# A nanobody for the exposed strand of a THUMP domain protein

The surface at stake is the edge of a β-strand, largely greasy, with a helix on either side and a polar loop at one end. The target is the THUMP domain-containing protein from Candidatus Lokiarchaeota archaeon, and the binder is a nanobody. The structures are predicted, and the binding changes are a computational model's judgement of those structures; none of this has been measured.

Target: MNANRPLYVAKWSGRIKPYLRVESFSVENAIEDVLARISQDDEGSLKIYKVNLISGDRKLVKRILILTELFLTEREEKAIVHQKF

Starting binder: DVQLVESGGGLVQPGGSLRLSCAASGDIFRIVVTGWYRQAPGKQRELVATIFGNGYINYADSVKGRFTISRDNAKNTVYLQMNSLRPEDTAVYYCNARSLNDSDTIRNYWGQGTLVTVSS

Backbone model:
């Protein structure tokens, strides 16, 4: 068995999809797998744990916040948000 | 921050073709996924196609075999080649990018949209 192959577990908690769990061999692929499975309008947090394959222990290695911004460009979106608040 | 500018929309007859372009600028090296979405009058915005940093591509079932998404990294541009167009493809097409910033936050960026009308 190749013990040098890391396993990551990503746990998504969101507004539209309240829970999603994916496994991946890299942090980058875990992020992309979650993004492929949630709505573009969803918002929430993604916690990524590195799994020790021998002990089963999990260590949180990344926490990512996913937010949405609507409409045209970031500058135009900021202007619209400013008007509302 | 990422800015997106779409182009290539227009009026086309059924069975025709168009190529949409989405030129990205700003913090482009932080983009994780780029895609095309569309919104027809009275309908919700829906996925058309996405292309991920690792090269994975996803299409909506309604466009598979007719539409092709591609990326030109030298020009920082994502394309949507639309073939065999149908009246139900009529919509405003939006480019979207999702970007991961230094604060471990992913944000959506949207272009202004480009209108595609498929009509006799």
């Amino acid at each position: 068995m190749n013990a040098n192959r890391p396993l990551y577990v990503a746990k998504w908690s969101g507004r539209i999809k309240p829970y999603l769990r994916v496994e991946s061999f890299s942090v980058e692929n875990a992020i992309e797998d979650v993004l492929a499975r949630i709505s573009q309008d969803d918002e929430g947090s993604l916690k990524i744990y590195k799994v020790n394959l021998i002990s089963g222990d999990r260590k949180l290695v990344k926490r990512i916040l996913i937010l949405t911004e609507l409409f045209l460009t970031e500058r135009e979106e900021k202007a619209i948000v400013h008007q509302k608040f | 921050d990422v800015q997106l500018v779409e182009s290539g929309g227009g009026l086309v007859q059924p069975g025709g073709s168009l190529r949409l372009s989405c030129a990205a600028s700003g913090d482009i090296f932080r983009i994780v996924v780029t895609g095309w979405y569309r919104q027809a009058p009275g309908k919700q915005r829906e996925l058309v196609a996405t292309i991920f940093g690792n090269g994975y591509i996803n299409y909506a079932d309604s466009v598979k075999g007719r539409f092709t998404i591609s990326r030109d990294n030298a020009k920082n541009t994502v394309y949507l080649q639309m073939n065999s167009l149908r009246p139900e493809d009529t919509a405003v097409y939006y480019c979207n990018a999702r970007s991961l910033n230094d604060s471990d936050t992913i944000r959506n960026y949207w272009g202004q949209g480009t209108l595609v009308t498929v009509s006799s």

Numbering runs sequentially along each chain, not by an antibody scheme. The strand spans target Lys62 to Leu67. One flanking helix offers Asn29, Glu32, Leu35 and Ala36; the other offers Glu74, Glu77, Lys78 and Val81. Gln40 sits in the loop.

In the starting design, the binder's CDR3 lies along the strand. Asp104 and Ile106 share backbone hydrogen bonds with it, Asp104 also forms a salt bridge with target Lys62, and the side chain of Asn108 hydrogen-bonds to the backbone of target Gln40. CDR2 meets the first helix through Phe52 and Asn54, while framework residues Tyr37 and Trp110 rest against Gln40.

## I106L

The first mutant changes Ile106, in the middle of CDR3, to Leu, and it is predicted to be deleterious. Ile106 sits against target Leu35, Ile64 and Ile66. Leu106 keeps the backbone hydrogen bonds to Leu65 and Leu67 but loses touch with Ile64, and binder Asn108 loses its hydrogen bond to Gln40. Leu is just as greasy as Ile, so the difference probably lies in side-chain shape. The starting design remains the running best.

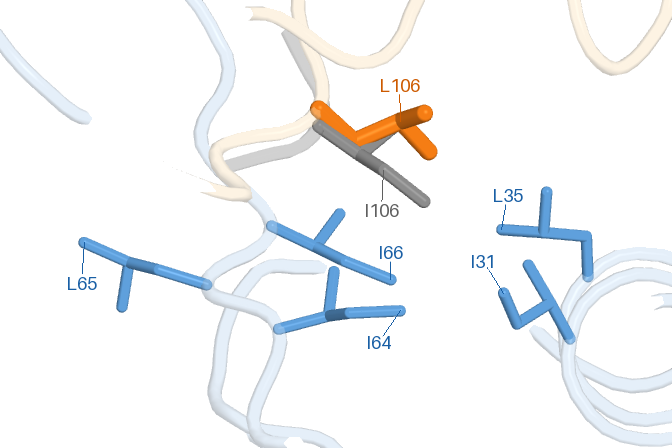
I106L, with the old side chain in gray, the new one in orange and target residues Ile31, Leu35, Ile64, Leu65 and Ile66 in blue. The close-ups each come from a single predicted structure, whose polar contacts are dashed; only those that persist from model to model count as bonds in the text.

## T105I

Replacing Thr105, next door in CDR3, with Ile is predicted to be beneficial. Thr105 leans on target Leu65 and Leu67; Ile105 stays on Leu67 and reaches across to Glu77 and Val81 on the second helix. A larger, fully nonpolar side chain likely suits this greasy patch better. Binder Val32 gives up its contact with Leu35 in the process. T105I is carried forward as the new running best.

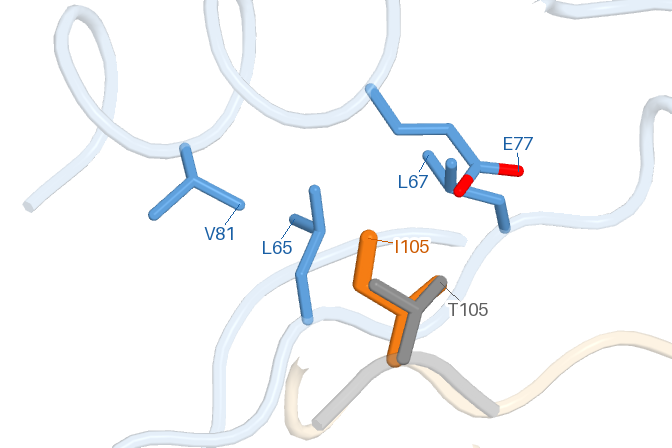
T105I, with the old binder laid onto the new pose, near target Leu65, Leu67, Glu77 and Val81.

## N108Q

At Asn108, near the end of CDR3, the edit to Gln raises predicted affinity, and it joins the running best. Asn108 makes a side-chain hydrogen bond to the backbone of target Gln40. Gln108 preserves that bond and also lies against the Gln40 side chain, plausibly because it is longer while keeping the same amide group. Elsewhere, binder Asp104 now packs against Lys62 and Ile106 loses its contact with Leu35.

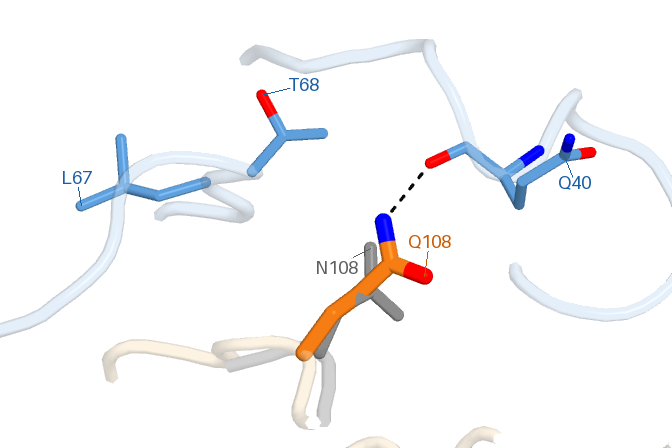
N108Q beside target Gln40, Leu67 and Thr68.

## D104N

Turning Asp104 into Asn removes a negative charge from CDR3, and the calculation calls it neutral. Asp104 pairs with the positive charge of target Lys62 and packs on Ile64. Asn104 replaces the salt bridge with a hydrogen bond to Lys62, and keeps both the Ile64 contact and the backbone hydrogen bond with Leu65. Those retained contacts may be enough to offset the lost charge pair. The running best is unchanged.

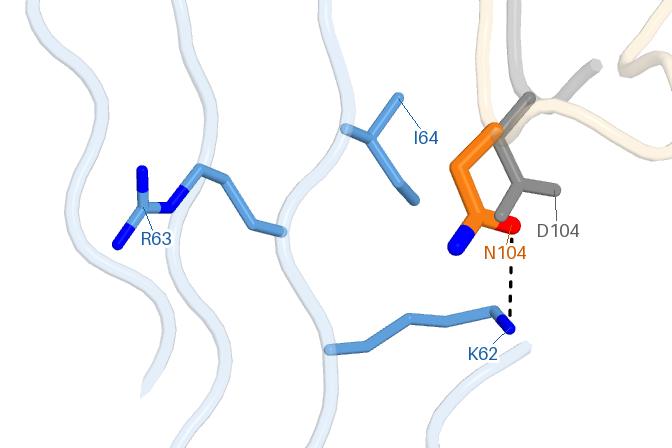
D104N near target Lys62, Arg63 and Ile64.

## S103D

Ser103, also in CDR3, becomes Asp, with no real change in predicted affinity. The old side chain only grazes target Lys78, and so does the new one. Opposite charges could attract here, but the model shows no salt bridge, which fits the flat result. The edit is not carried forward.

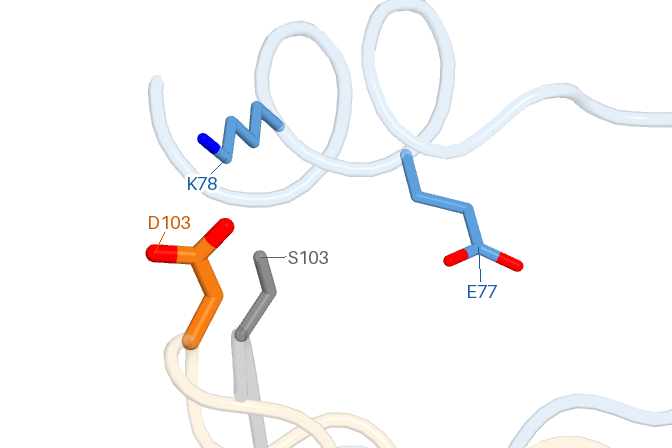
S103D near target Glu77 and Lys78.

## R98E

Reversing the charge of Arg98, at the start of CDR3, is strongly disfavored by the calculation. Arg98 lies along target Leu35 and Gln40; Glu98 has only a slight contact with Leu35 and none with Gln40. The shorter side chain presumably covers less of this surface, though that alone may not account for so large a drop. Binder Ile106 regains Leu35, evidently without making up the loss. Arg98 stays in the running best.

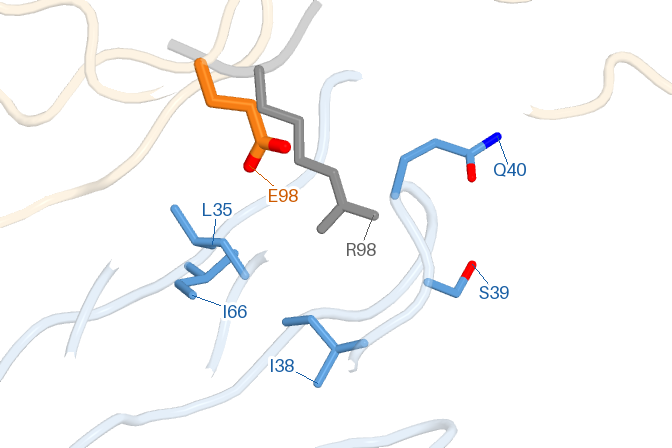
R98E near target Leu35, Ile38, Ser39, Gln40 and Ile66.

## F29S

Phe29, in CDR1, is swapped for the small, polar Ser, and the edit is predicted to be neutral. Neither side chain has a lasting contact with the target, so little direct effect would be expected. Binder Val32 does pick up a contact with Leu35, but without visible benefit. The running best keeps Phe29.

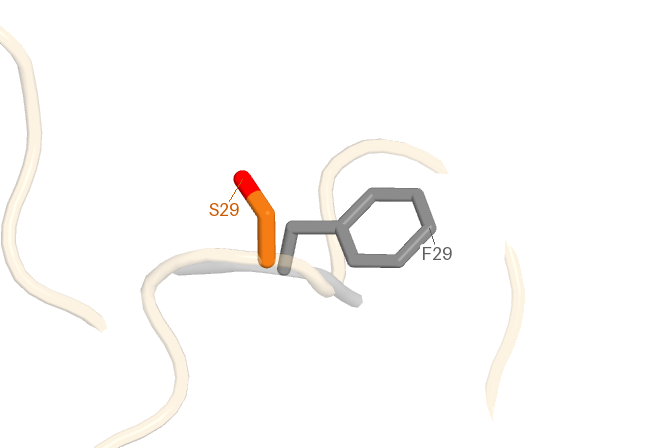
F29S, at a position with no target residue close enough to be drawn.

## Y56F + S103R

This mutant pairs an edit in CDR2, Tyr56 to Phe, with one in CDR3, Ser103 to Arg; together they leave predicted affinity about level. Position 56 has no steady target contact before or after. Arg103, by contrast, gains a salt bridge with target Glu74 and packs on Glu74 and Lys78, while Val32 settles onto Glu32 and Leu35. Arg103 also sits close to the like charge of Lys78, and that repulsion may cancel some of the gain. Neither edit is kept.

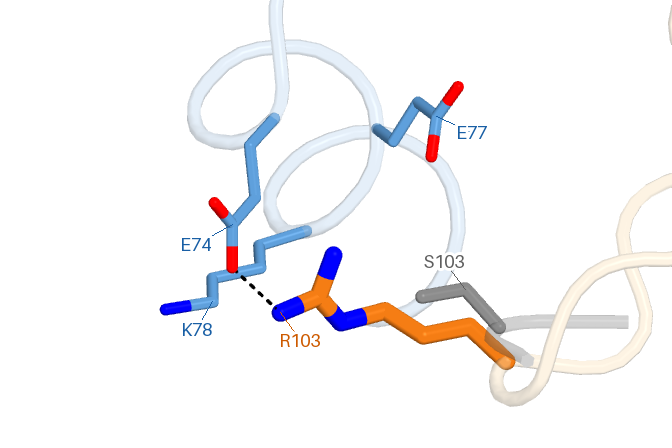
S103R, from the paired mutant, near target Glu74, Glu77 and Lys78.

## Q108I

Trading Gln108 for the nonpolar Ile is predicted to be deleterious. Gln108 holds the backbone of target Gln40 through its side chain and packs on the same residue; Ile108 sits on Thr68 instead. Ile has no polar group with which to replace that hydrogen bond, the likeliest reason for the fall. Binder Arg98 forms new side-chain hydrogen bonds to the backbones of Ser39 and Gln40, yet they do not rescue the design. Gln108 stays.

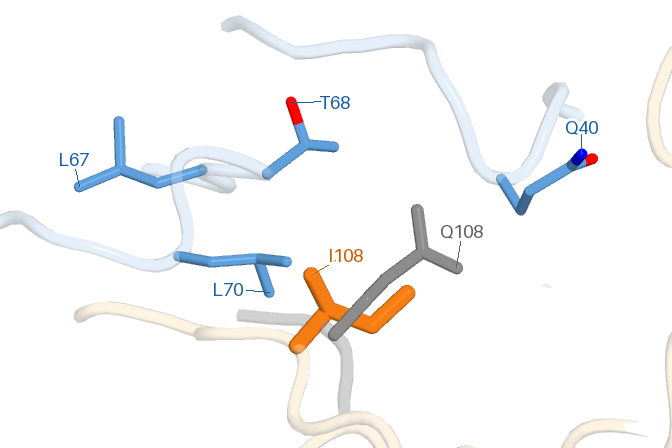
Q108I near target Gln40, Leu67, Thr68 and Leu70.

## Y56F

Tested alone, the CDR2 edit from Tyr56 to Phe is again neutral. Tyr56 has no steady contact with the target, and Phe56 merely brushes Ala36. Removing a hydroxyl group that touches nothing on the target would be expected to matter little. The running best stands.

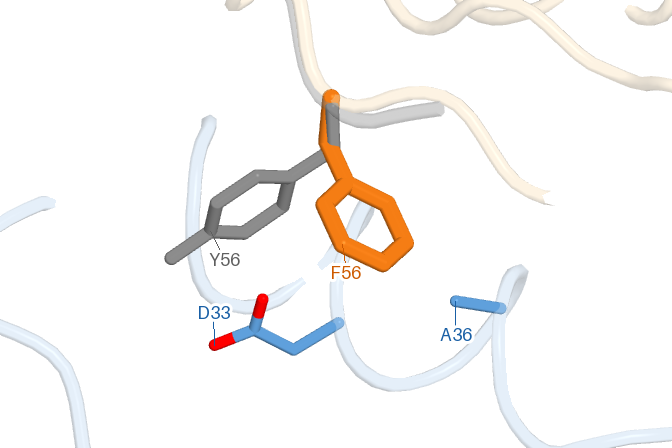
Y56F near target Asp33 and Ala36.

## R107L

Arg107, in CDR3, gives way to Leu, and predicted affinity barely moves. Arg107 forms a salt bridge with target Glu77 and a side-chain hydrogen bond to the backbone of Leu72. Leu107 drops both and packs on Leu67 instead. A greasy contact may be standing in for the polar ones, leaving the balance about even. Arg107 is retained.

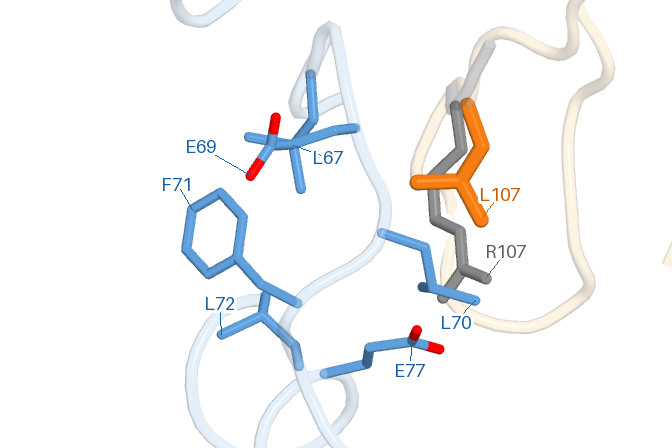
R107L near target Leu67, Glu69, Leu70, Phe71, Leu72 and Glu77.

## R98L + I105Y

Two CDR3 edits arrive together here, Arg98 to Leu and Ile105 to Tyr, and predicted affinity falls sharply. In the running best, Arg98 covers target Leu35 and Gln40, while Ile105 packs on Leu67, Glu77 and Val81. The model cannot place this mutant reliably, so its new contacts cannot be read and the cause stays open. Nor can the blame be divided, since neither edit is tested alone. The running best is unchanged.

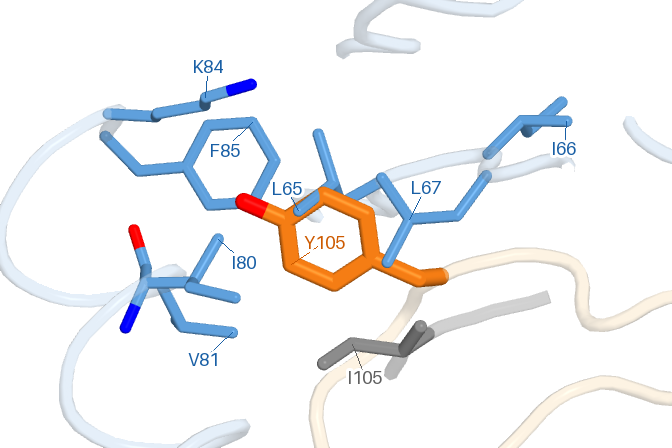
I105Y, from the paired mutant, laid onto the earlier design's pose near target Leu65, Ile66, Leu67, Ile80, Val81, Lys84 and Phe85.

## V32N

The CDR1 edit from Val32 to the polar Asn is predicted to be neutral. Val32 touches target Glu32 and Leu35 only lightly, and Asn32 makes no steady contact, so there is little to lose. Around it, the backbone of binder Gly53 hydrogen-bonds to Glu32 and the Arg98 side chain to the backbone of Leu35, while Asp104 stops packing on Lys62. Val32 remains in the running best.

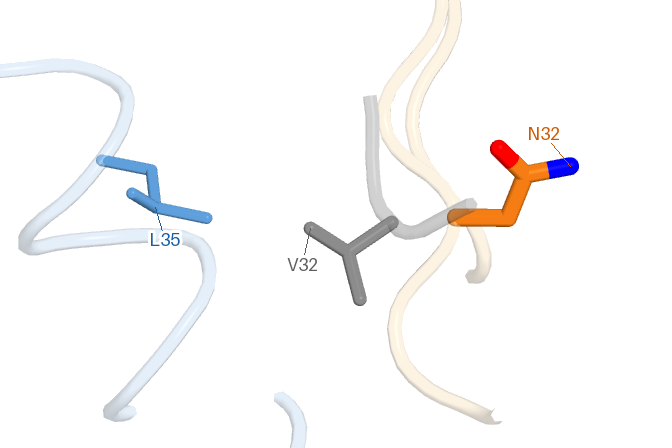
V32N near target Leu35.

## D104W

Asp104 is exchanged for Trp, a far bulkier and uncharged residue, and the prediction is once more neutral. The salt bridge with target Lys62 disappears, but Trp104 still packs on Lys62 and Ile64 and keeps the backbone hydrogen bond with Leu65. Its broad aromatic surface may compensate for the missing charge. Binder Ile105 also gains contact with Leu65. Asp104 is kept.

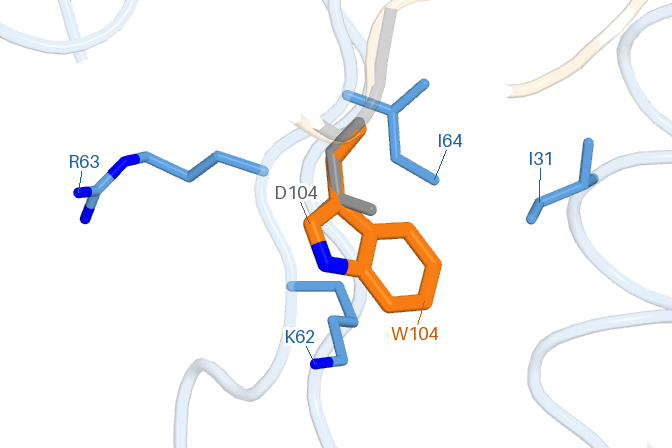
D104W near target Ile31, Lys62, Arg63 and Ile64.

## G53S + I106L

Leu returns at position 106, now joined by a CDR2 edit from Gly53 to Ser, and the pair is disfavored by the calculation. Position 53 grazes target Glu32 in both versions. Leu106 gains Leu35 but loses Ile64, as it did before, and Asp104 no longer packs on Lys62. The poorer fit of Leu against Ile64 is a plausible cause, although G53S has no test of its own. The running best keeps Gly53 and Ile106.

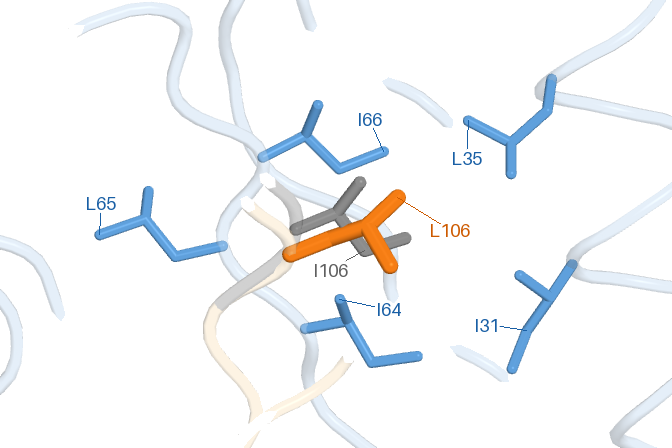
I106L, from the paired mutant, near target Ile31, Leu35, Ile64, Leu65 and Ile66.

## N54S + S103G

Asn54 in CDR2 becomes Ser while Ser103 in CDR3 becomes Gly, and the combination is predicted to be beneficial. Asn54 hydrogen-bonds to target Asn29 and Glu32 and packs on Glu32. Ser54 lets go of Asn29 but bonds to Glu32 through both its side chain and its backbone, and the backbone of Gly53 adds another bond there. Gly103 loses only a faint contact with Lys78. The tighter hydrogen bonding to Glu32 may explain the gain, but the two edits are not separated. Both enter the running best.

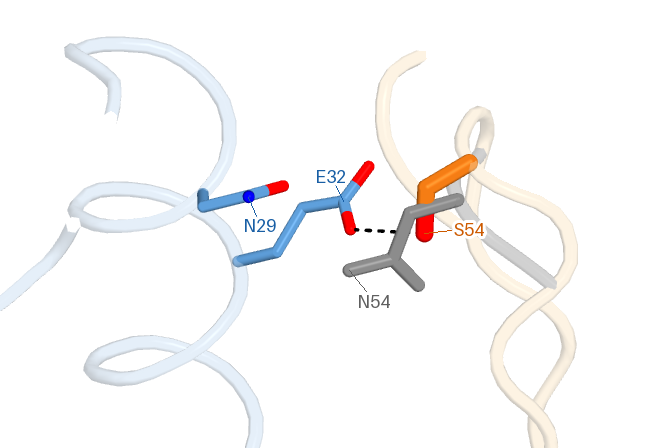
N54S, from the paired mutant, near target Asn29 and Glu32.

## The best design

The overall best carries N54S + S103G + T105I + N108Q, and its predicted affinity is far better than that of the starting design.

Final binder: DVQLVESGGGLVQPGGSLRLSCAASGDIFRIVVTGWYRQAPGKQRELVATIFGSGYINYADSVKGRFTISRDNAKNTVYLQMNSLRPEDTAVYYCNARSLNDGDIIRQYWGQGTLVTVSS

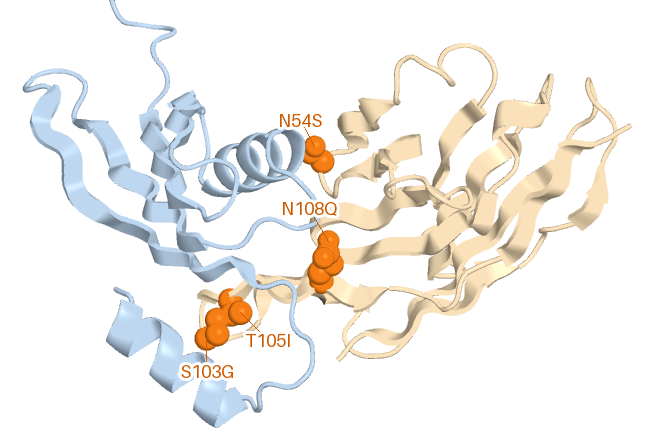
The whole final complex, with the target in pale blue, the binder in pale orange and the side chains that differ from the start as orange spheres.

## What this target wants from a binder

The predictions favor a CDR3 that runs along the target strand, sharing backbone hydrogen bonds with Leu65 and Leu67, with side chains matched to each neighbor. At binder position 106, facing Ile64 and Ile66, they favor Ile over Leu. At 105, facing Leu67 and Val81, they favor a nonpolar Ile over Thr; Tyr is unresolved, having been tried only alongside R98L.

Position 108 calls for a side chain that can hydrogen-bond to the backbone of Gln40 and also cover it: Gln is favored over Asn, and Ile is best avoided. At 98, Arg is the safest choice beside Leu35 and Gln40. Glu is strongly disfavored, and Leu is in doubt for the same reason as Tyr105.

Glu32 appears to welcome hydrogen bonds from CDR2, with Ser at 54 the promising option, though its benefit is not separated from that of Gly103.

Other positions look forgiving. Asp, Asn and Trp perform alike at 104, so the salt bridge to Lys62 seems dispensable, as does the one from Arg107 to Glu77. Positions 29, 32 and 56 tolerate the changes tried, which leaves them open to edits made for other reasons.